# Reading the interface between a minibinder and killer suppression protein

We start with a 74-residue minibinder sitting against a bacterial target, killer suppression protein. It lays one strand alongside a strand of the target, while its sheet and a helix rest against the target's first helix.

Here is the target: MARTIMNRLAVLKNAQTLSLVPATRPERRHQLTGGRGGQYAVDLVHPHRLIFVPRHKPLPRRTGGGLDTDRVTAITILEVIDYH

And here is the starting binder: SNFDLSEPYVIKAGDPRITATIYRRKDGIVVAKITTPDGVAYLEMSEEDARRFADILEHPDAPKFKLTIYMGPQ

Here is the predicted structure of the unmutated complex.
């Protein structure tokens, strides 16, 4: 687990923007829904995920209202969760 | 973990190519240097956040923490 957390943090740090964090495996960056709306995740070792949010005020928005991940340059890591 | 940073604090992850080293720079800023086969990342953090970071790496079931990352290589 620790090796994967270190790898994911390095990927997150070295990407210029959130849009450049891979949405493909092994990272699988994705937006969460429901009670975790507005949060993002990358995969760790199954079933764990690293949860984070964009850190901008205001949040950068695309036309149509979604987060403009091309303009996200700061994030806050919140937790590791067991995602079943 | 014994976390006073009088010396660099090294966390190994069972893969010798992946390490985290937590140290204090001359200007007093705490830095986690993460080395992987794909590159190096430098994360600046408060001493409190560095303790939480070390706890999470040593005990991955650890509770919530906050670590702000300003993206882009430094």
């Amino acid at each position: 687990m620790a090796r994967t957390i270190m790898n994911r943090l390095a990927v997150l740090k070295n990407a210029q923007t959130l849009s450049l964090v891979p949405a493909t495996r092994p990272e699988r960056r994705h937006q969460l829904t429901g009670g975790r709306g507005g949060q993002y995740a990358v995969d760790l070792v199954h079933p764990h995920r690293l949860i984070f949010v964009p850190r901008h005020k205001p949040l950068p928005r695309r036309t149509g209202g979604g987060l403009d991940t091309d303009r996200v340059t700061a994030i806050t890591i919140l937790e590791v969760i067991d995602y079943h | 973990s014994n976390f006073d940073l009088s010396e660099p604090y090294v966390i190994k992850a069972g893969d010798p190519r992946i390490t985290a080293t937590i140290y204090r720079r001359k200007d007093g800023i705490v830095v986690a240097k993460i080395t992987t086969p794909d590159g190096v990342a430098y994360l600046e953090m408060s001493e409190e956040d560095a303790r939480r970071f070390a706890d999470i790496l040593e005990h991955p079931d650890a509770p919530k923490f906050k670590l702000t990352i300003y993206m882009g290589p430094q």

Every structure and binding effect we discuss is a computed estimate, and it would take experiments to confirm any of them.

Let's look first at the target's helix. The binder gathers I11, A13, I18, A20, I34 and L57 around target M6, and sets L43 and F53 against target L9. Next door, the binder's fifth strand runs along target I75 to E79, held by backbone hydrogen bonds. Just beyond that strand, binder M71 and G72 meet the place where the target's helix turns into a loop. We compare each mutant with the best design so far, which for now is the starting one.

## 1. T19->V

The binder bearing T19->V is predicted to underperform the starting design. Threonine only grazes target M6 from the binder's second strand, and valine does the same. We have exchanged a hydroxyl for a methyl, but the contacts don't explain why that costs anything. We keep T19.

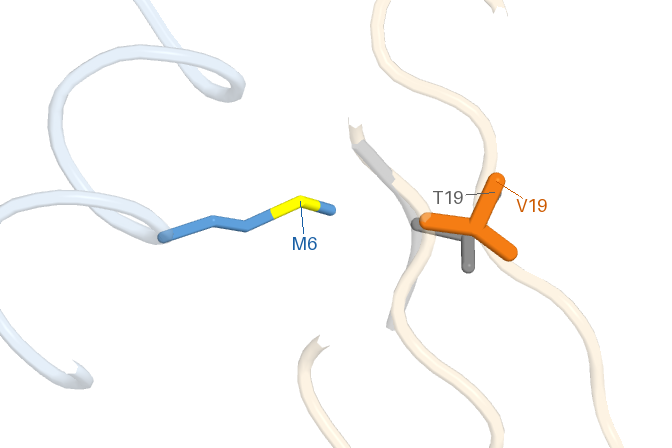
T19->V beside target M6, with the old side chain in gray, the new one in orange and the target in blue. These views use one predicted model apiece and draw its polar contacts as dashes; some don't hold up in repeat predictions, and the text doesn't count them.

## 2. T68->W

Per the model, T68->W probably impairs recognition of the target. From the paired strand, threonine rests against target R55 and hydrogen-bonds to target T76. Tryptophan touches both but gives up the hydrogen bond. Although binder I69 gains contact with target I75, a small polar side chain seems to suit this spot better than a large ring, so T68 stays.

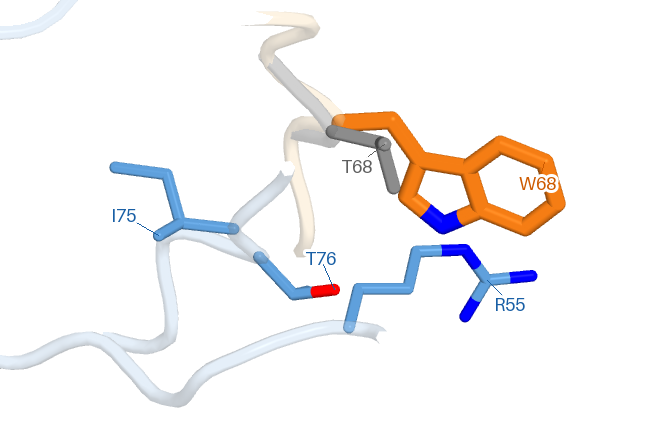
T68->W with target R55, I75 and T76.

## 3. I18->Y

Adding I18->Y to the binder is expected to make binding tighter. Isoleucine in this loop touches target R3 and M6, whereas tyrosine concentrates on R3. The backbone of binder A13 now hydrogen-bonds to that arginine, and binder T36 meets target M6 as binder I11 and A20 let go. An aromatic ring is a good partner for arginine, which may be the reason. We carry Y18 forward.

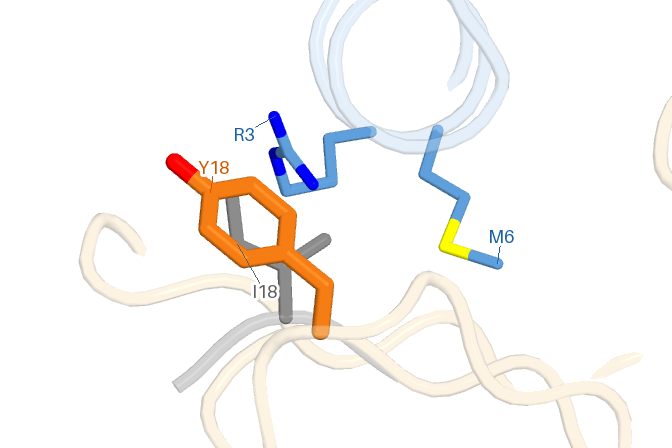
I18->Y with target R3 and M6.

## 4. L67->A

Here's the takeaway for L67->A: predicted binding deteriorates. Alanine keeps the strand's backbone hydrogen bond to target I77 but loses leucine's side-chain contact with it. Binder I34, A41 and L43 also shed contacts with the target's helix, while binder Y18 and I69 gain some. In this setting, the smaller side chain may leave the surrounding packing looser. We stay with leucine.

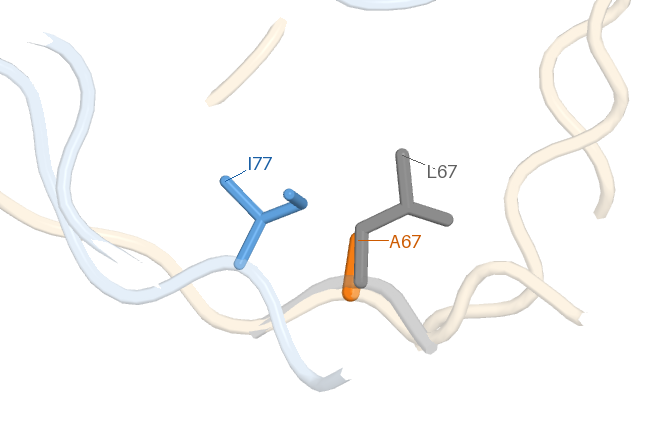
L67->A beside target I77.

## 5. L57->A

The L57->A variant is predicted to bind less strongly than the best design so far. Leucine reaches from the binder's helix to target A2, I5 and M6, but alanine reaches only A2. Other binder residues pick up I5 and M6, yet binder A13 loses its hydrogen bond to target R3. This hydrophobic patch apparently needs leucine's reach, and we retain L57.

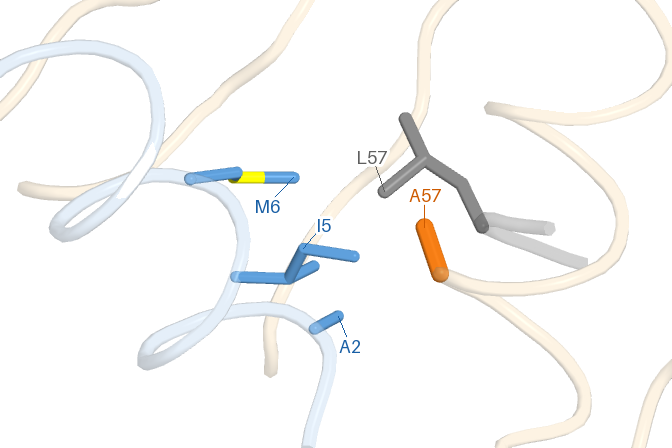
L57->A with target A2, I5 and M6.

## 6. A20->Y/L57->S

Where A20->Y/L57->S is made, this binder's computed affinity falls sharply. On the second strand, A20 hardly reaches target M6, while tyrosine lies against target R3 and M6 and hydrogen-bonds to the R3 backbone. Serine, though, keeps none of leucine's hold on target A2, I5 and M6, and binder A13 and D15 lose contacts too. Losing the leucine plausibly hurts, as it does in the previous mutant, but we can't apportion the larger drop between the mutations. Neither is kept.

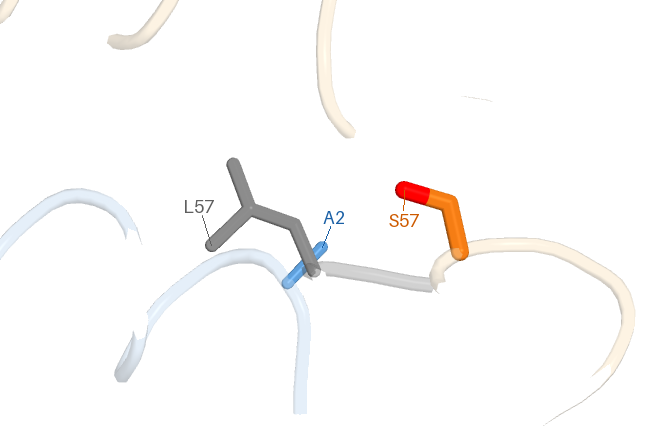
L57->S near target A2, with the old binder laid onto the new pose.

## 7. M71->R

The binder bearing M71->R underperforms the best design so far in the prediction. Methionine nestles among target A15, T17, L18 and T73. Arginine instead lies against target L12, K13 and I75 and hydrogen-bonds to nearby backbone.

Now notice the strand. Binder residue 71 switches its backbone partner from target T73 to I75, and binder F65 switches from target L78 to V80. The pairing has slid along, perhaps because a charged group fits poorly where methionine sits. We keep M71.

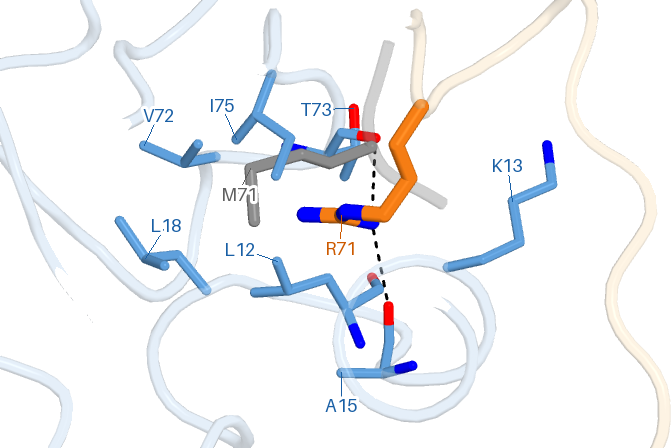
M71->R among target L12, K13, A15, L18, T73 and I75, with the old binder laid onto the new pose.

## 8. A20->M/K64->R

According to the model, A20->M/K64->R probably weakens recognition of the target. Methionine settles against target M6, which alanine only brushes. Arginine preserves lysine's salt bridge to target E79 but comes close to the positive charge of target R36. Meanwhile, binder A13, L57 and P60 lose contacts at the start of the target's chain. Charge repulsion or crowding around target M6 could be responsible, and we leave both mutations behind.

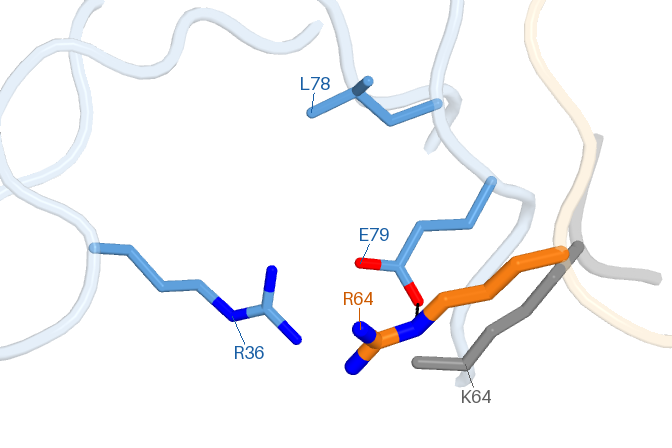
K64->R with target R36, L78 and E79.

## 9. P63->G

Adding P63->G should, by the prediction, tighten binding. Proline sits at the beginning of the binder's paired strand and scarcely meets target V80. Glycine forms a backbone hydrogen bond with it, and binder A62 comes to rest on target I81. Remember that proline has a constrained backbone and no amide hydrogen, so replacing it plausibly lets the pairing extend. Binder I34 and V40 lose their contacts with target L9 and N14, but G63 joins Y18 in the best design so far.

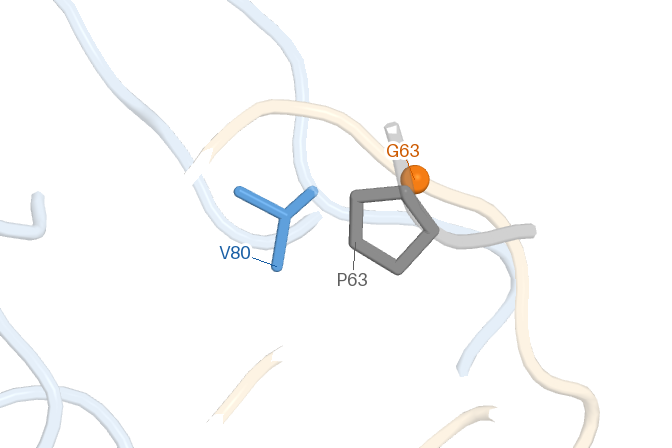
P63->G beside target V80.

## 10. M71->H

The takeaway for M71->H is that modelled binding deteriorates badly. Histidine keeps the backbone pairing with target T73 and adds hydrogen bonds to target K13 and Q16. However, it abandons methionine's packing against target T17, L18 and T73, and neighboring binder G72 loses its hydrogen bonds to target K13 and A15. The new polar contacts seem a poor trade for a filled pocket and a well-seated loop. Methionine stays.

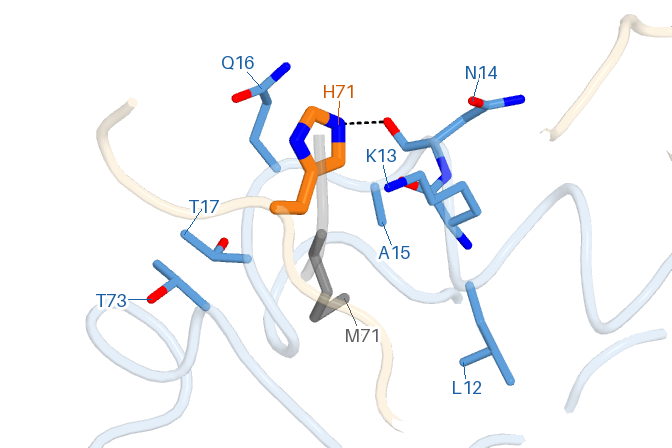
M71->H with target K13, N14, A15, Q16, T17 and T73.

## 11. L67->M/M71->N

The L67->M/M71->N variant is expected to bind far less strongly. At binder position 67, methionine reproduces leucine's contacts with target I77. At 71, asparagine turns to target Q16 and leaves A15, T17 and L18, while binder T68 and G72 each lose hydrogen bonding. The other mutants at 71 make asparagine the likelier cause, though neither mutation is tested alone. We take neither forward.

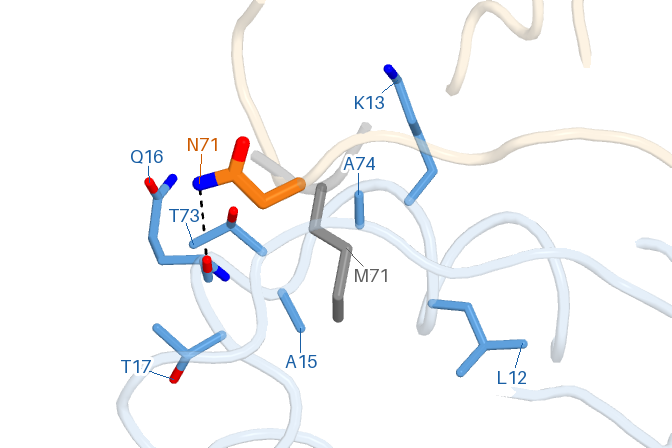
M71->N with target K13, A15, Q16, T17 and T73.

## 12. Q74->G

Where Q74->G is made, predicted affinity is essentially preserved. This is the binder's last residue, and it only skims target K13 as either glutamine or glycine. There seems to be little for the side chain to contribute, and the best design so far keeps Q74.

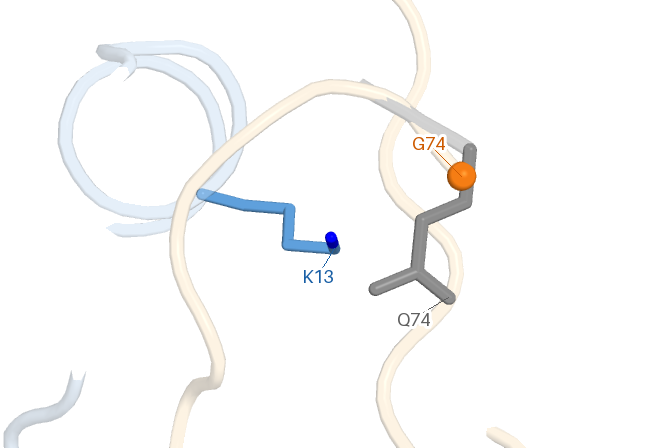
Q74->G beside target K13.

## 13. Y18->L/K66->F

The binder bearing Y18->L/K66->F is computed to fall far short of the best design so far. Leucine still touches target R3, but without tyrosine's ring, and binder D15 loses that arginine. The packing around target M6 also rearranges. On the paired strand, phenylalanine leans on target L78, where lysine leans on target T76. Given the earlier gain from tyrosine, we might suspect its removal, but either mutation could contribute. Both are dropped.

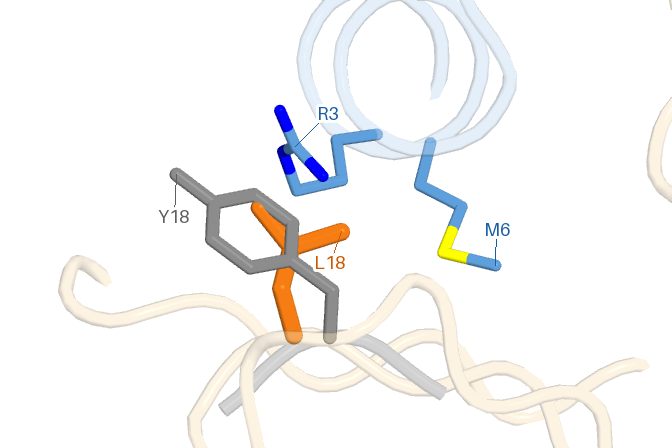
Y18->L with target R3 and M6.

## 14. I69->Y

Per the model, I69->Y probably makes recognition of the target worse. Both side chains reach from the paired strand to target L12, K13, I75 and I77, and the backbone bond to I75 survives. Binder I34 and V40 even recover their contacts with target L9 and N14, so the contacts don't account for the loss. Tyrosine may simply fit less comfortably between the target's helix and strand. We keep I69.

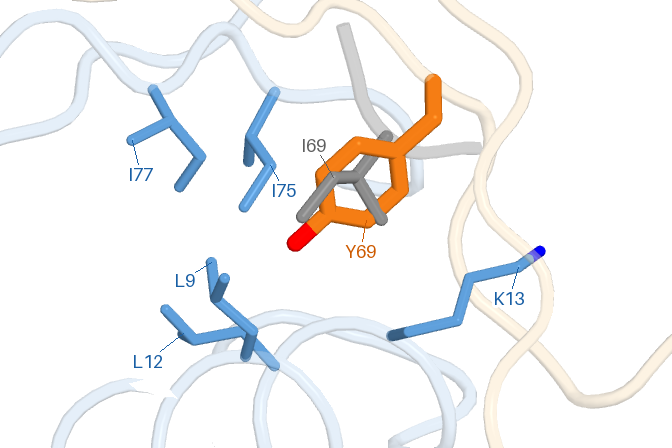
I69->Y with target L9, L12, K13, I75 and I77.

## 15. K64->Y

Adding K64->Y is predicted to leave binding about the same. Tyrosine lies against target E79 as lysine does, and binder I34 and V40 again regain target L9 and N14. A positive charge at this strand position appears dispensable, even opposite a glutamate. With no clear gain, K64 stays.

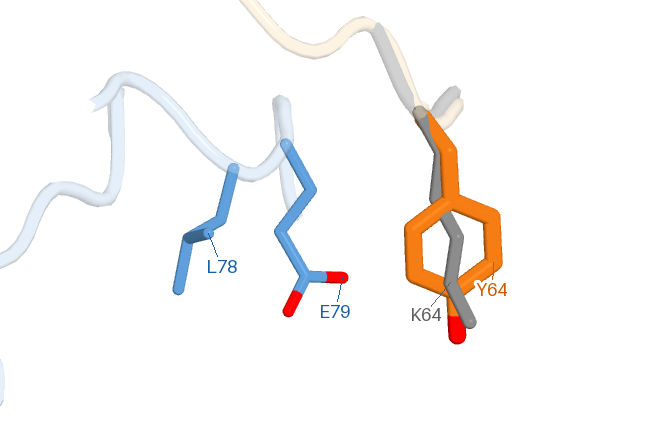
K64->Y with target L78 and E79.

## 16. K64->N

Here's the takeaway for K64->N: computed binding holds steady. The shorter asparagine makes only glancing contact with target L78 and E79, and the same binder I34 and V40 contacts return. So even lysine's packing against target E79 seems to count for little. The best design so far is unchanged.

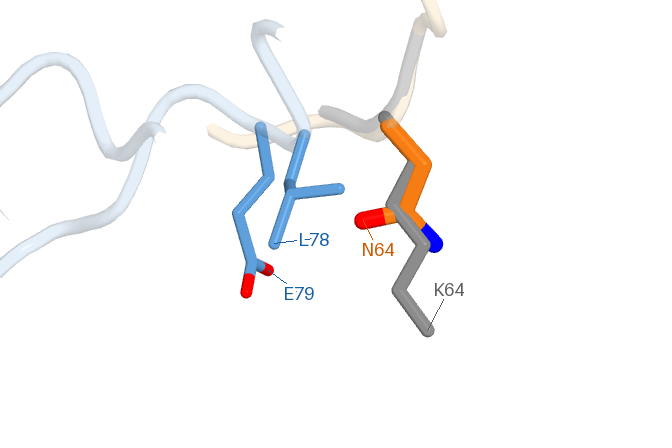
K64->N with target L78 and E79.

## 17. I34->V/L67->A

The I34->V/L67->A variant probably binds more strongly, according to the model. Valine on the third strand keeps isoleucine's contact with target M6. Alanine keeps the backbone bond to target I77 and again loses the side-chain contact. Elsewhere, binder Y18 reaches target M6, and binder D38 and V40 hydrogen-bond to target N7 and N14, while binder L43, F65 and T68 give up some contacts.

Recall that L67->A alone is unfavorable in the fourth mutant. Here it has both V34 and G63 for company, and the smaller side chains may let the binder settle differently against the helix. We can't credit either mutation separately, so we keep them together.

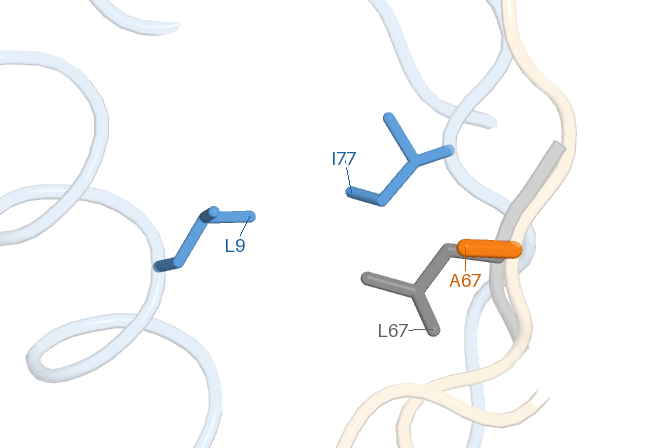
L67->A with target L9 and I77.

## What this target wants from a binder

The best design overall carries I18->Y/I34->V/P63->G/L67->A. It is predicted to bind far better than the starting design, and its interface is modelled with confidence.

Here is its sequence: SNFDLSEPYVIKAGDPRYTATIYRRKDGIVVAKVTTPDGVAYLEMSEEDARRFADILEHPDAGKFKATIYMGPQ

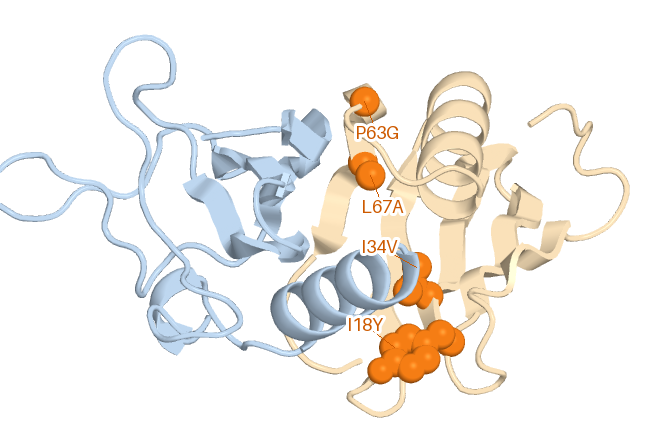
The whole final complex, with the target in pale blue, the binder in pale orange and the side chains that differ from the start as orange spheres.

Along the target's exposed strand, the predictions favor extended backbone pairing, with glycine rather than proline at binder position 63 to reach target V80. They prefer threonine at 68 and isoleucine at 69 to the large aromatics tried there. Binder position 64 tolerates quite different side chains, and 74 can do without one. Position 67 depends on context, with alanine favored only in the design that also has V34 and G63.

Against the target's first helix, they favor an aromatic tyrosine at binder position 18 beside target R3, and a hydrophobic leucine at 57 spanning target A2, I5 and M6. Binder T19 is preferred to valine. Larger residues at binder position 20 appear only in unsuccessful pairs, so alanine is the cautious choice.

Finally, the predictions favor methionine at binder position 71, tucked among target A15, T17, L18 and T73, with the backbone of binder G72 bonded alongside. They argue against polar or charged replacements there, even ones that add hydrogen bonds.